Target: a PadR family transcriptional regulator from Chloroflexota, possibly a single domain of it: MKTQTVTEQIENLSQELRRGVLPLAVLSMLGANKYGYALINDLEECGIKIDQGTLYPMLRRLEDKGLLQSSWVLEGARPRRYYQTSEEGREVLALLSTEFRSLNQLIENLLAEKPAK

Starting nanobody, numbered sequentially along the chain: EVQLVESGGGLVQAGGSLRLSCAASGFTSDKHLITWYRQAPGKEREWVAAIDEEGKLYYADSVKGRFTISRDNSKNTVYLQMNSLKPEDTAVYYCNVDIDDENGPDQSYWGQGTQVTVSS

The two are predicted to dock like this:
């Protein structure tokens, strides 16, 4: 019994690829101060669908590593925790971006390889 | 179930003091930001004081030096000590917590409120 069509397989595999770049995307997008739900919406607009149950633990891990910082903003109808990439996070972002570009070149080389005879 | 119950409000003469309590159940109060808000008749609800999960204290400019927020973890309760009360402090006081839902949007919980009335 087949469980998935090709269209479903591409959707699932595409989301896995996009999740692999998620730390890079988050560190880049949090160059501006954002609360978590705004970040979910911004990621979705960029083609990365993610829920709070996946994103928030990652934000906490990045903050625990010193790559993000957060603060409470109490103005408005209810409190919101905002996140922003730290100075160390910006350094990691630069290095991770270089690693991503190297990985992209590796994959491009693999895709261009001639079949073995 | 998450619940917050405010108590300690009442009628007090200007210059007097009151202590409000926010008793929490269904969650551990020292893991979250607990915020006191107030709403006077005809005005929007405004924040007053908060204590976060690290014990950092926050005060609105209008209450700095007069109000003190604290937490007793053994009773899962947050307090607002209000000194030097003024008629403009008259409002319904609410406590609030935002709790992350792992699989859904953040949930905001409010108590029923406790009335504070400061007479001249």
């Amino acid at each position: 019994m087949k469980t998935q069509t090709v269209t479903e397989q591409i959707e699932n595999l595409s989301q896995e690829l996009r999740r692999g770049v998620l730390p890079l995307a988050v560190l880049s997008m949090l160059g501006a101060n954002k609360y978590g739900y705004a970040l979910i919406n911004d990621l979705e607009e960029c083609g990365i669908k993610i829920d709070q149950g996946t994103l928030y633990p990652m934000l906490r891990r990045l903050e625990d590593k010193g790559l993000l910082q957060s603060s409470w903003v109490l103005e408005g109808a209810r409190p919101r925790r905002y996140y922003q990439t730290s100075e160390e996070g910006r350094e990691v972002l630069a290095l991770l971006s270089t690693e991503f570009r190297s990985l992209n070149q590796l994959i491009e080389n693999l895709l261009a390889e001639k079949p073995a005879k | 179930e998450v619940q917050l119950v405010e108590s300690g409000g009442g009628l007090v003469q200007a210059g007097g003091s009151l202590r409000l309590s926010c008793a929490a159940s269904g969650f551990t109060s020292d893991k979250h930001l607990i915020t006191w808000y107030r709403q006077a008749p005809g005005k929007e609800r405004e924040w007053v004081a908060a204590i976060d999960e690290e014990g950092k204290l926050y005060y609105a400019d209008s209450v700095k030096g007069r109000f003190t927020i604290s937490r007793d973890n053994s009773k899962n309760t947050v307090y607002l000590q209000m000194n030097s009360l003024k008629p403009e402090d008259t409002a319904v006081y609410y406590c609030n917590v935002d709790i992350d839902d792992e699989n859904g949007p953040d949930q905001s919980y409010w108590g029923q409120g406790t009335q504070v009335t400061v007479s001249s």

Every structure and outcome here is a computed prediction, and none comes from a binding measurement.

## Candidate 1: Gly104Ala

How would Gly104Ala, in CDR3, change the interaction with the target?

Prediction: It would strengthen it. Glycine only grazes target Gln52 and alanine makes no lasting contact, but nearby binder Asp106 gains packing against target Tyr37 and a salt bridge to Arg78. Alanine restricts the backbone more than glycine, so it may help by steadying the loop. This candidate becomes the template, the design on which further replacements are made.

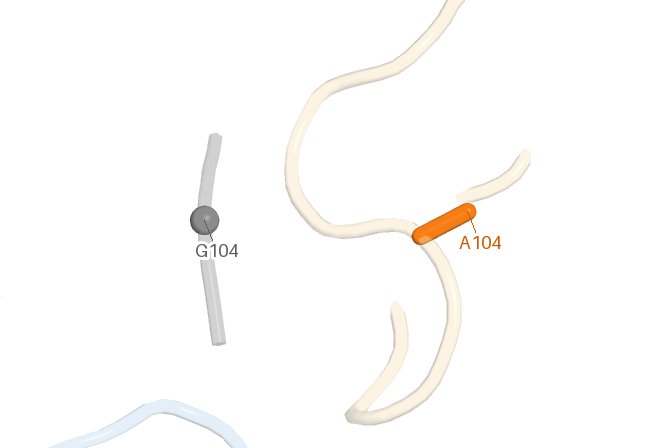
Gly104Ala, old binder overlaid on the new pose, with the old side chain gray, the new one orange and no target residue (blue in these close-ups) near enough to draw. Only one of the repeated predictions is pictured each time, with dashes for its possible hydrogen bonds; the text follows the consensus of the predictions, so the two can differ.

## Candidate 2: Leu33Asp

Should I expect Leu33Asp, in CDR1, to leave binding intact, or change it?

Prediction: Change it, greatly for the worse. Leucine rests against target Trp72 and Pro79, whereas the aspartate variant has no reliable pose. Burying a carboxylate against these nonpolar rings would probably cost it its water without supplying a partner.

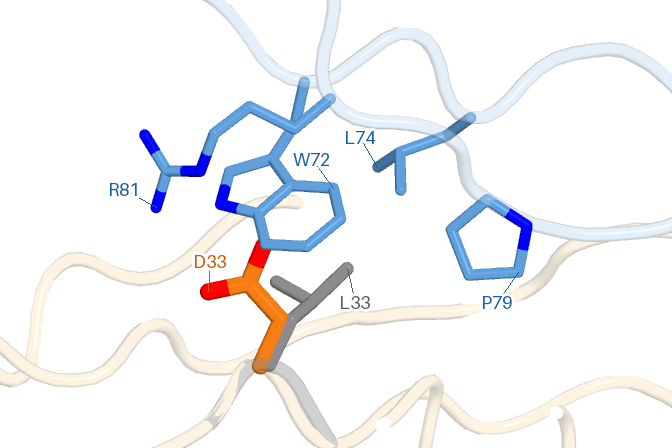
Leu33Asp overlaid on the template's pose, with target Trp72, Leu74, Pro79 and Arg81.

## Candidate 3: Glu102Leu

Should I prioritize Glu102Leu, in CDR3, when choosing which binders to make?

Prediction: No particular reason; binding is about the same. Glutamate lies against target Pro57 and pairs with Arg60. Leucine instead contacts target Gly36, Gln52 and Tyr56, and forms a backbone hydrogen bond with target Tyr37. Other CDR3 contacts also rearrange, and the gains appear to offset the losses. The template keeps glutamate.

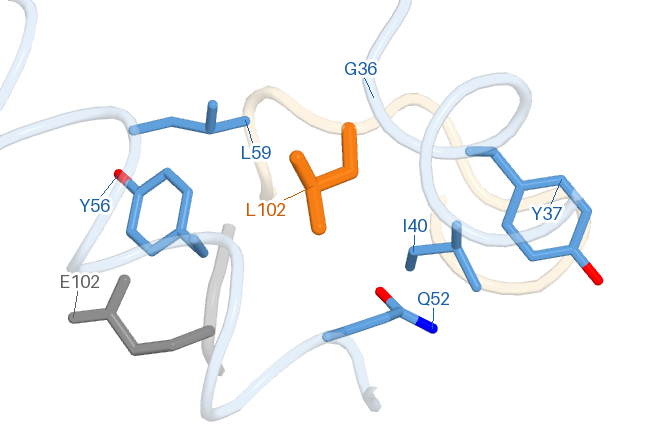
Glu102Leu, old binder overlaid on the new pose, with target Gly36, Tyr37, Ile40, Gln52, Tyr56 and Leu59.

## Candidate 4: Asp52Thr

Is binding better after Asp52Thr, in CDR2, or not?

Prediction: No, it is worse. Threonine presses against target Trp72, which aspartate only brushes, but the pose shifts. Despite some new contacts, binder Pro105 leaves target Gln52 and binder Asp106 leaves target Tyr37. The branched side chain may fit poorly here.

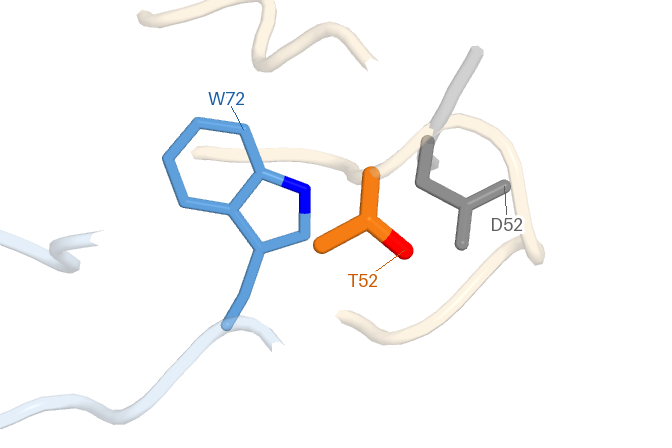
Asp52Thr beside target Trp72.

## Candidate 5: His32Tyr

How would His32Tyr, in CDR1, change the interaction with the target?

Prediction: It would strengthen it greatly. Histidine has no stable contact, while tyrosine hydrogen-bonds through its backbone to target Trp72. Binder Asp30 gains a salt bridge to target Arg60, and binder Lys31 lies against Arg60 and pairs with Glu63, though some packing is lost elsewhere. Since the new bond uses the backbone, the ring probably helps by positioning CDR1. This becomes the template.

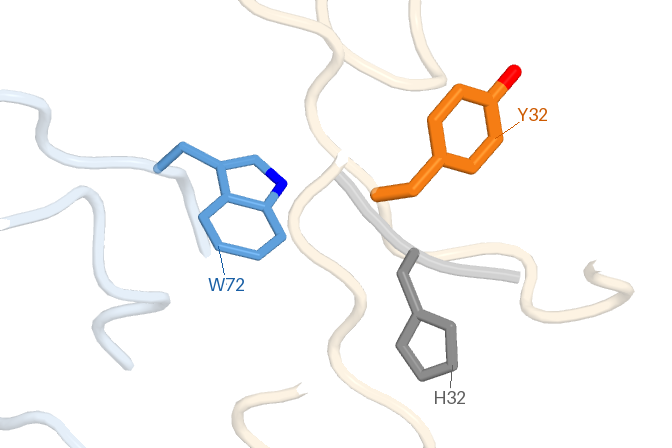
His32Tyr beside target Trp72.

## Candidate 6: Asp98Asn

Should I expect Asp98Asn, in CDR3, to leave binding intact, or change it?

Prediction: Leave it essentially intact. Both residues sit against target Trp72 and Pro79, and binder Asp100 and Asp106 add salt bridges to target Arg60 and Arg80 without clear benefit. Asparagine is nearly the same shape as aspartate, suggesting that fit matters more than charge here. The template is unchanged.

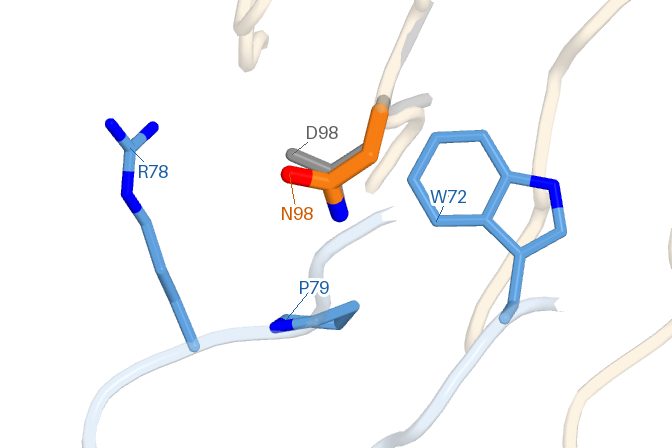
Asp98Asn with target Trp72, Arg78 and Pro79.

## Candidate 7: Asp30Glu

Should I prioritize Asp30Glu, in CDR1, when choosing which binders to make?

Prediction: No particular reason; binding hardly changes. The longer glutamate loses aspartate's salt bridge to target Arg60 and finds no steady partner. Meanwhile binder Asp100 and Glu102 gain hydrogen bonds to target Tyr56 and Gln52. The bridge seems dispensable, or these gains compensate. The template keeps aspartate.

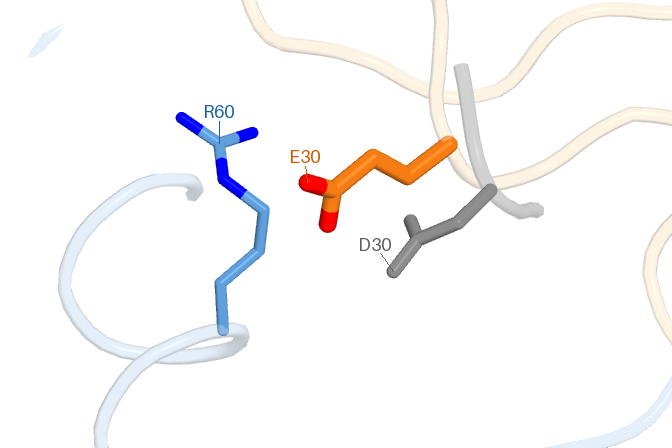
Asp30Glu with target Arg60.

## Candidate 8: Glu102Ile

Is binding better after Glu102Ile, or not?

Prediction: No, it is worse. In this template glutamate rests on target Tyr56 and Pro57, while isoleucine only skims Gln52 and Tyr56. Leucine was tolerated on the earlier template, so lost charge alone is an unlikely cause. Branching next to the backbone may keep isoleucine from settling against the target.

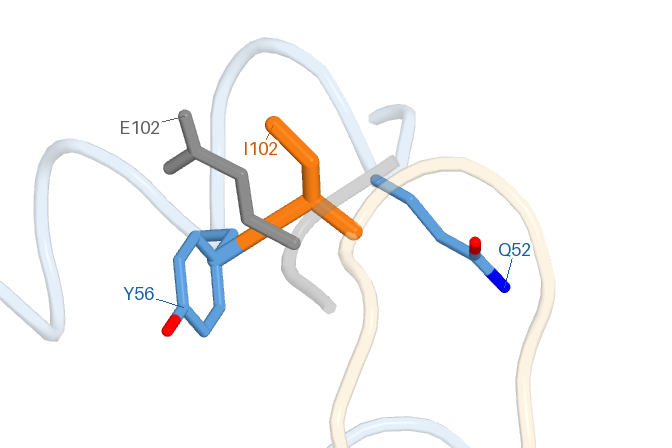
Glu102Ile, old binder overlaid on the new pose, with target Gln52 and Tyr56.

## Candidate 9: Lys31Ile

How would Lys31Ile, in CDR1, change the interaction with the target?

Prediction: It would weaken it severely. Lysine lies along target Arg60 and Arg81 and pairs with Glu63, despite Arg81's like charge nearby. Isoleucine holds none of these contacts. The pose shifts, and binder Asp30, Tyr32 and Leu33 each lose a contact too. This charged patch seems to suit a long, flexible side chain with a polar tip.

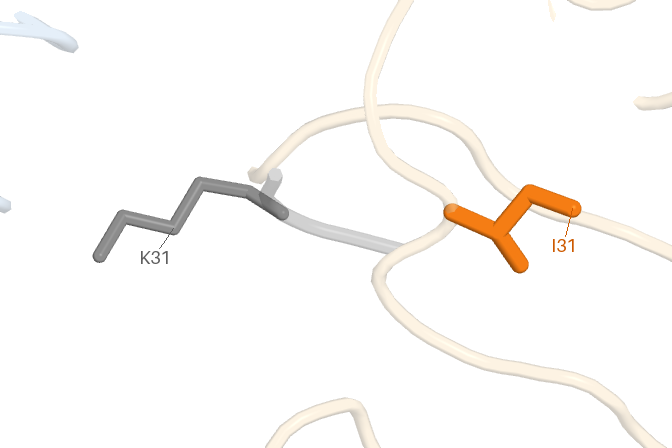
Lys31Ile, old binder overlaid on the new pose, with no target residue near enough to draw.

## Candidate 10: Lys31Gly

Should I expect Lys31Gly to leave binding intact, or change it?

Prediction: Change it, for the worse. Glycine gives up lysine's packing and salt bridge, making only glancing contact with target Trp72 and Arg81. Both replacements at this position lose lysine's reach. Glycine may cost less than isoleucine because it adds no awkward bulk.

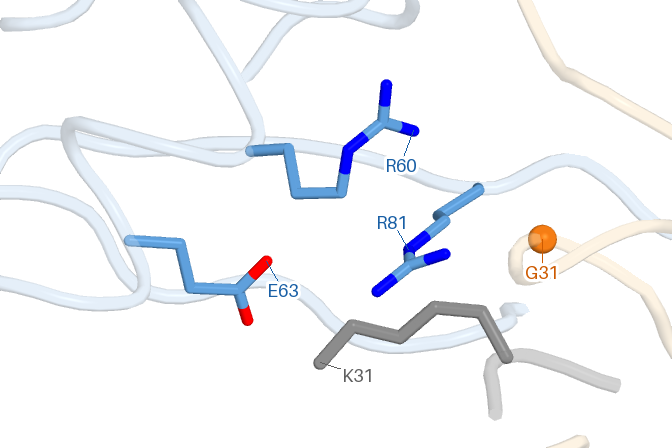
Lys31Gly with target Arg60, Glu63 and Arg81.

## Candidate 11: Leu33Asp

Should I prioritize Leu33Asp now that the template carries Tyr32?

Prediction: No, deprioritize it; binding falls sharply. Leucine now nestles among target Trp72, Leu74 and Pro79, and aspartate again leaves no dependable pose. The added CDR1 contacts apparently cannot make up for a charge in this hydrophobic patch.

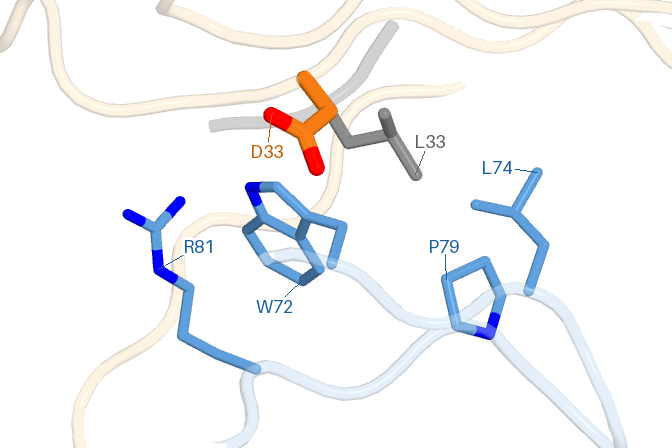
Leu33Asp overlaid on the template's pose, with target Trp72, Leu74, Pro79 and Arg81.

## Candidate 12: Asp52Trp

Is binding better after Asp52Trp, or not?

Prediction: No, it is worse. Aspartate already lies against target Trp72 in this template. Tryptophan keeps that contact and adds Ser71, while binder Asp106 gains a salt bridge to target Arg80. These contacts do not explain the decline, though bulk may be unwelcome here.

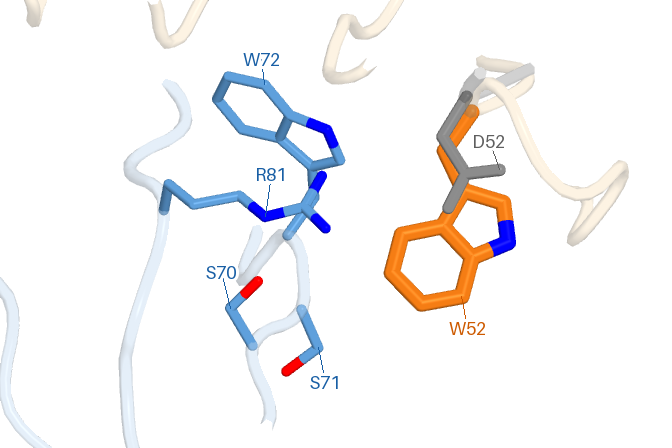
Asp52Trp with target Ser70, Ser71, Trp72 and Arg81.

## Candidate 13: Asp52Ser

How would Asp52Ser change the interaction with the target?

Prediction: It likely would not change it. Serine touches target Trp72 more lightly than aspartate. Binder Lys31 loses its bridge to target Glu63, while binder Glu54 gains one to Arg81. Taken with threonine and tryptophan, this suggests that position 52 needs no charge but prefers a small residue without threonine's early branch. The template keeps aspartate.

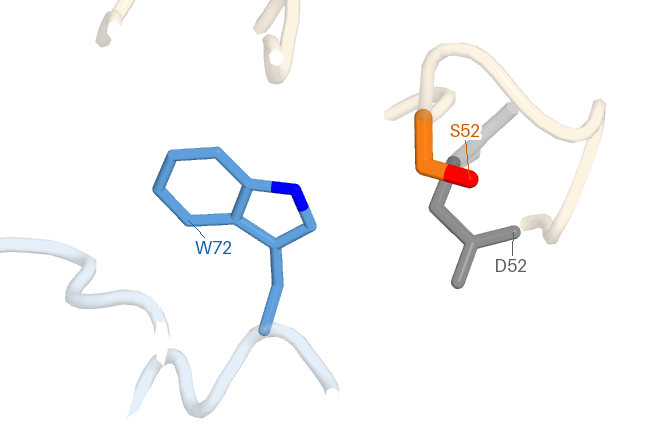
Asp52Ser beside target Trp72.

## Candidate 14: Asp100Tyr

Should I expect Asp100Tyr, in CDR3, to leave binding intact, or change it?

Prediction: Leave it about intact. Like aspartate, tyrosine contacts target Trp72 and Arg81 and hydrogen-bonds to Tyr83. It also packs against Tyr83, but binder Lys31 comes away from target Arg60. The site appears to have room for a ring without rewarding it, and the template is unchanged.

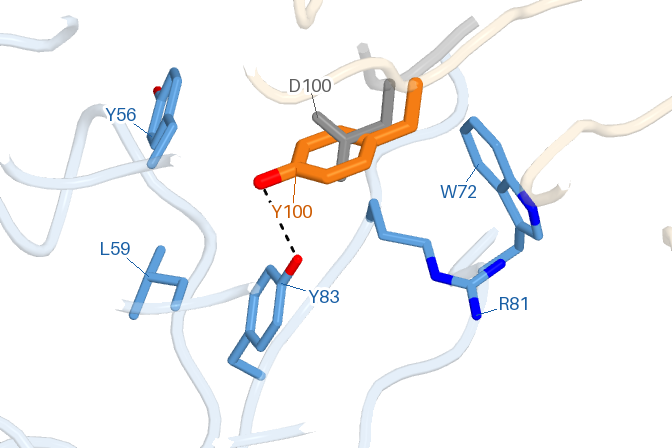
Asp100Tyr with target Tyr56, Leu59, Trp72, Arg81 and Tyr83.

## Candidate 15: Leu33Lys

Should I prioritize Leu33Lys when choosing which binders to make?

Prediction: No, deprioritize it; binding drops steeply. Leucine's fit against target Trp72, Leu74 and Pro79 gives way to no credible pose. Since both charge signs fare badly, the likely requirement is a nonpolar side chain.

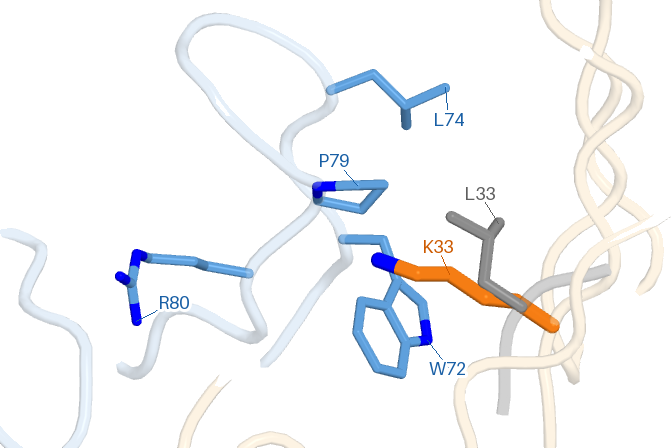
Leu33Lys overlaid on the template's pose, with target Trp72, Leu74, Pro79 and Arg80.

## Candidate 16: Pro105Phe

Is binding better after Pro105Phe, in CDR3, or not?

Prediction: Better, yes. Proline contacts only target Tyr56. Phenylalanine reaches into a largely hydrophobic pocket lined by target Gly36, Tyr37, Ile40, Gln52, Leu55, Tyr56, Leu59 and Tyr83, and its backbone hydrogen-bonds to that Tyr37. Binder Asp100, Glu102 and Asn103 gain backbone hydrogen bonds to target Tyr56, Gly53 and Gln52, although Asp100 and Glu102 lose some packing. Filling the pocket and freeing the backbone from proline's ring may both help. The replacement is kept.

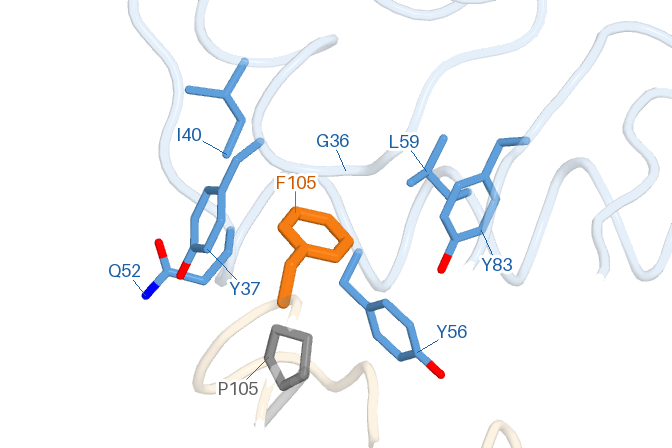
Pro105Phe with target Gly36, Tyr37, Ile40, Gln52, Tyr56, Leu59 and Tyr83.

## The resulting design

The best design is His32Tyr+Gly104Ala+Pro105Phe, with a confidently modelled interface and much better predicted binding than the start: EVQLVESGGGLVQAGGSLRLSCAASGFTSDKYLITWYRQAPGKEREWVAAIDEEGKLYYADSVKGRFTISRDNSKNTVYLQMNSLKPEDTAVYYCNVDIDDENAFDQSYWGQGTQVTVSS

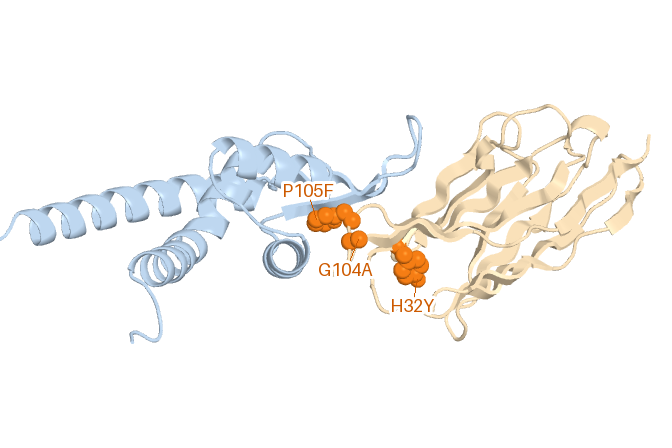
The final complex, with the target pale blue, the binder pale orange and the side chains that differ from the start as orange spheres.

## What this target wants

The predictions favor a binder that covers two hydrophobic sites. At target Trp72, Leu74 and Pro79, they favor nonpolar Leu33, supported by binder Trp47, Tyr58 and Asp98. In the mostly helical pocket around target Tyr37, Ile40, Leu55, Tyr56 and Leu59, they favor a large aromatic side chain, as Phe105 provides.

Around these anchors, they favor the long, polar Lys31 against target Arg60 and Arg81, along with Tyr32 and Ala104, which probably shape their loops. Binder Glu53, Asp98 and Asp106 complement target Arg81, Arg78 and Arg80, though extra salt bridges do not reliably improve predicted binding.

Before Phe105 is added, the binder tolerates Glu30, Ser52, Asn98, Tyr100 and Leu102 individually, with no predicted gain. The predictions argue most strongly against either charge at position 33 and isoleucine at 31, and also against glycine at 31, threonine or tryptophan at 52, and isoleucine at 102.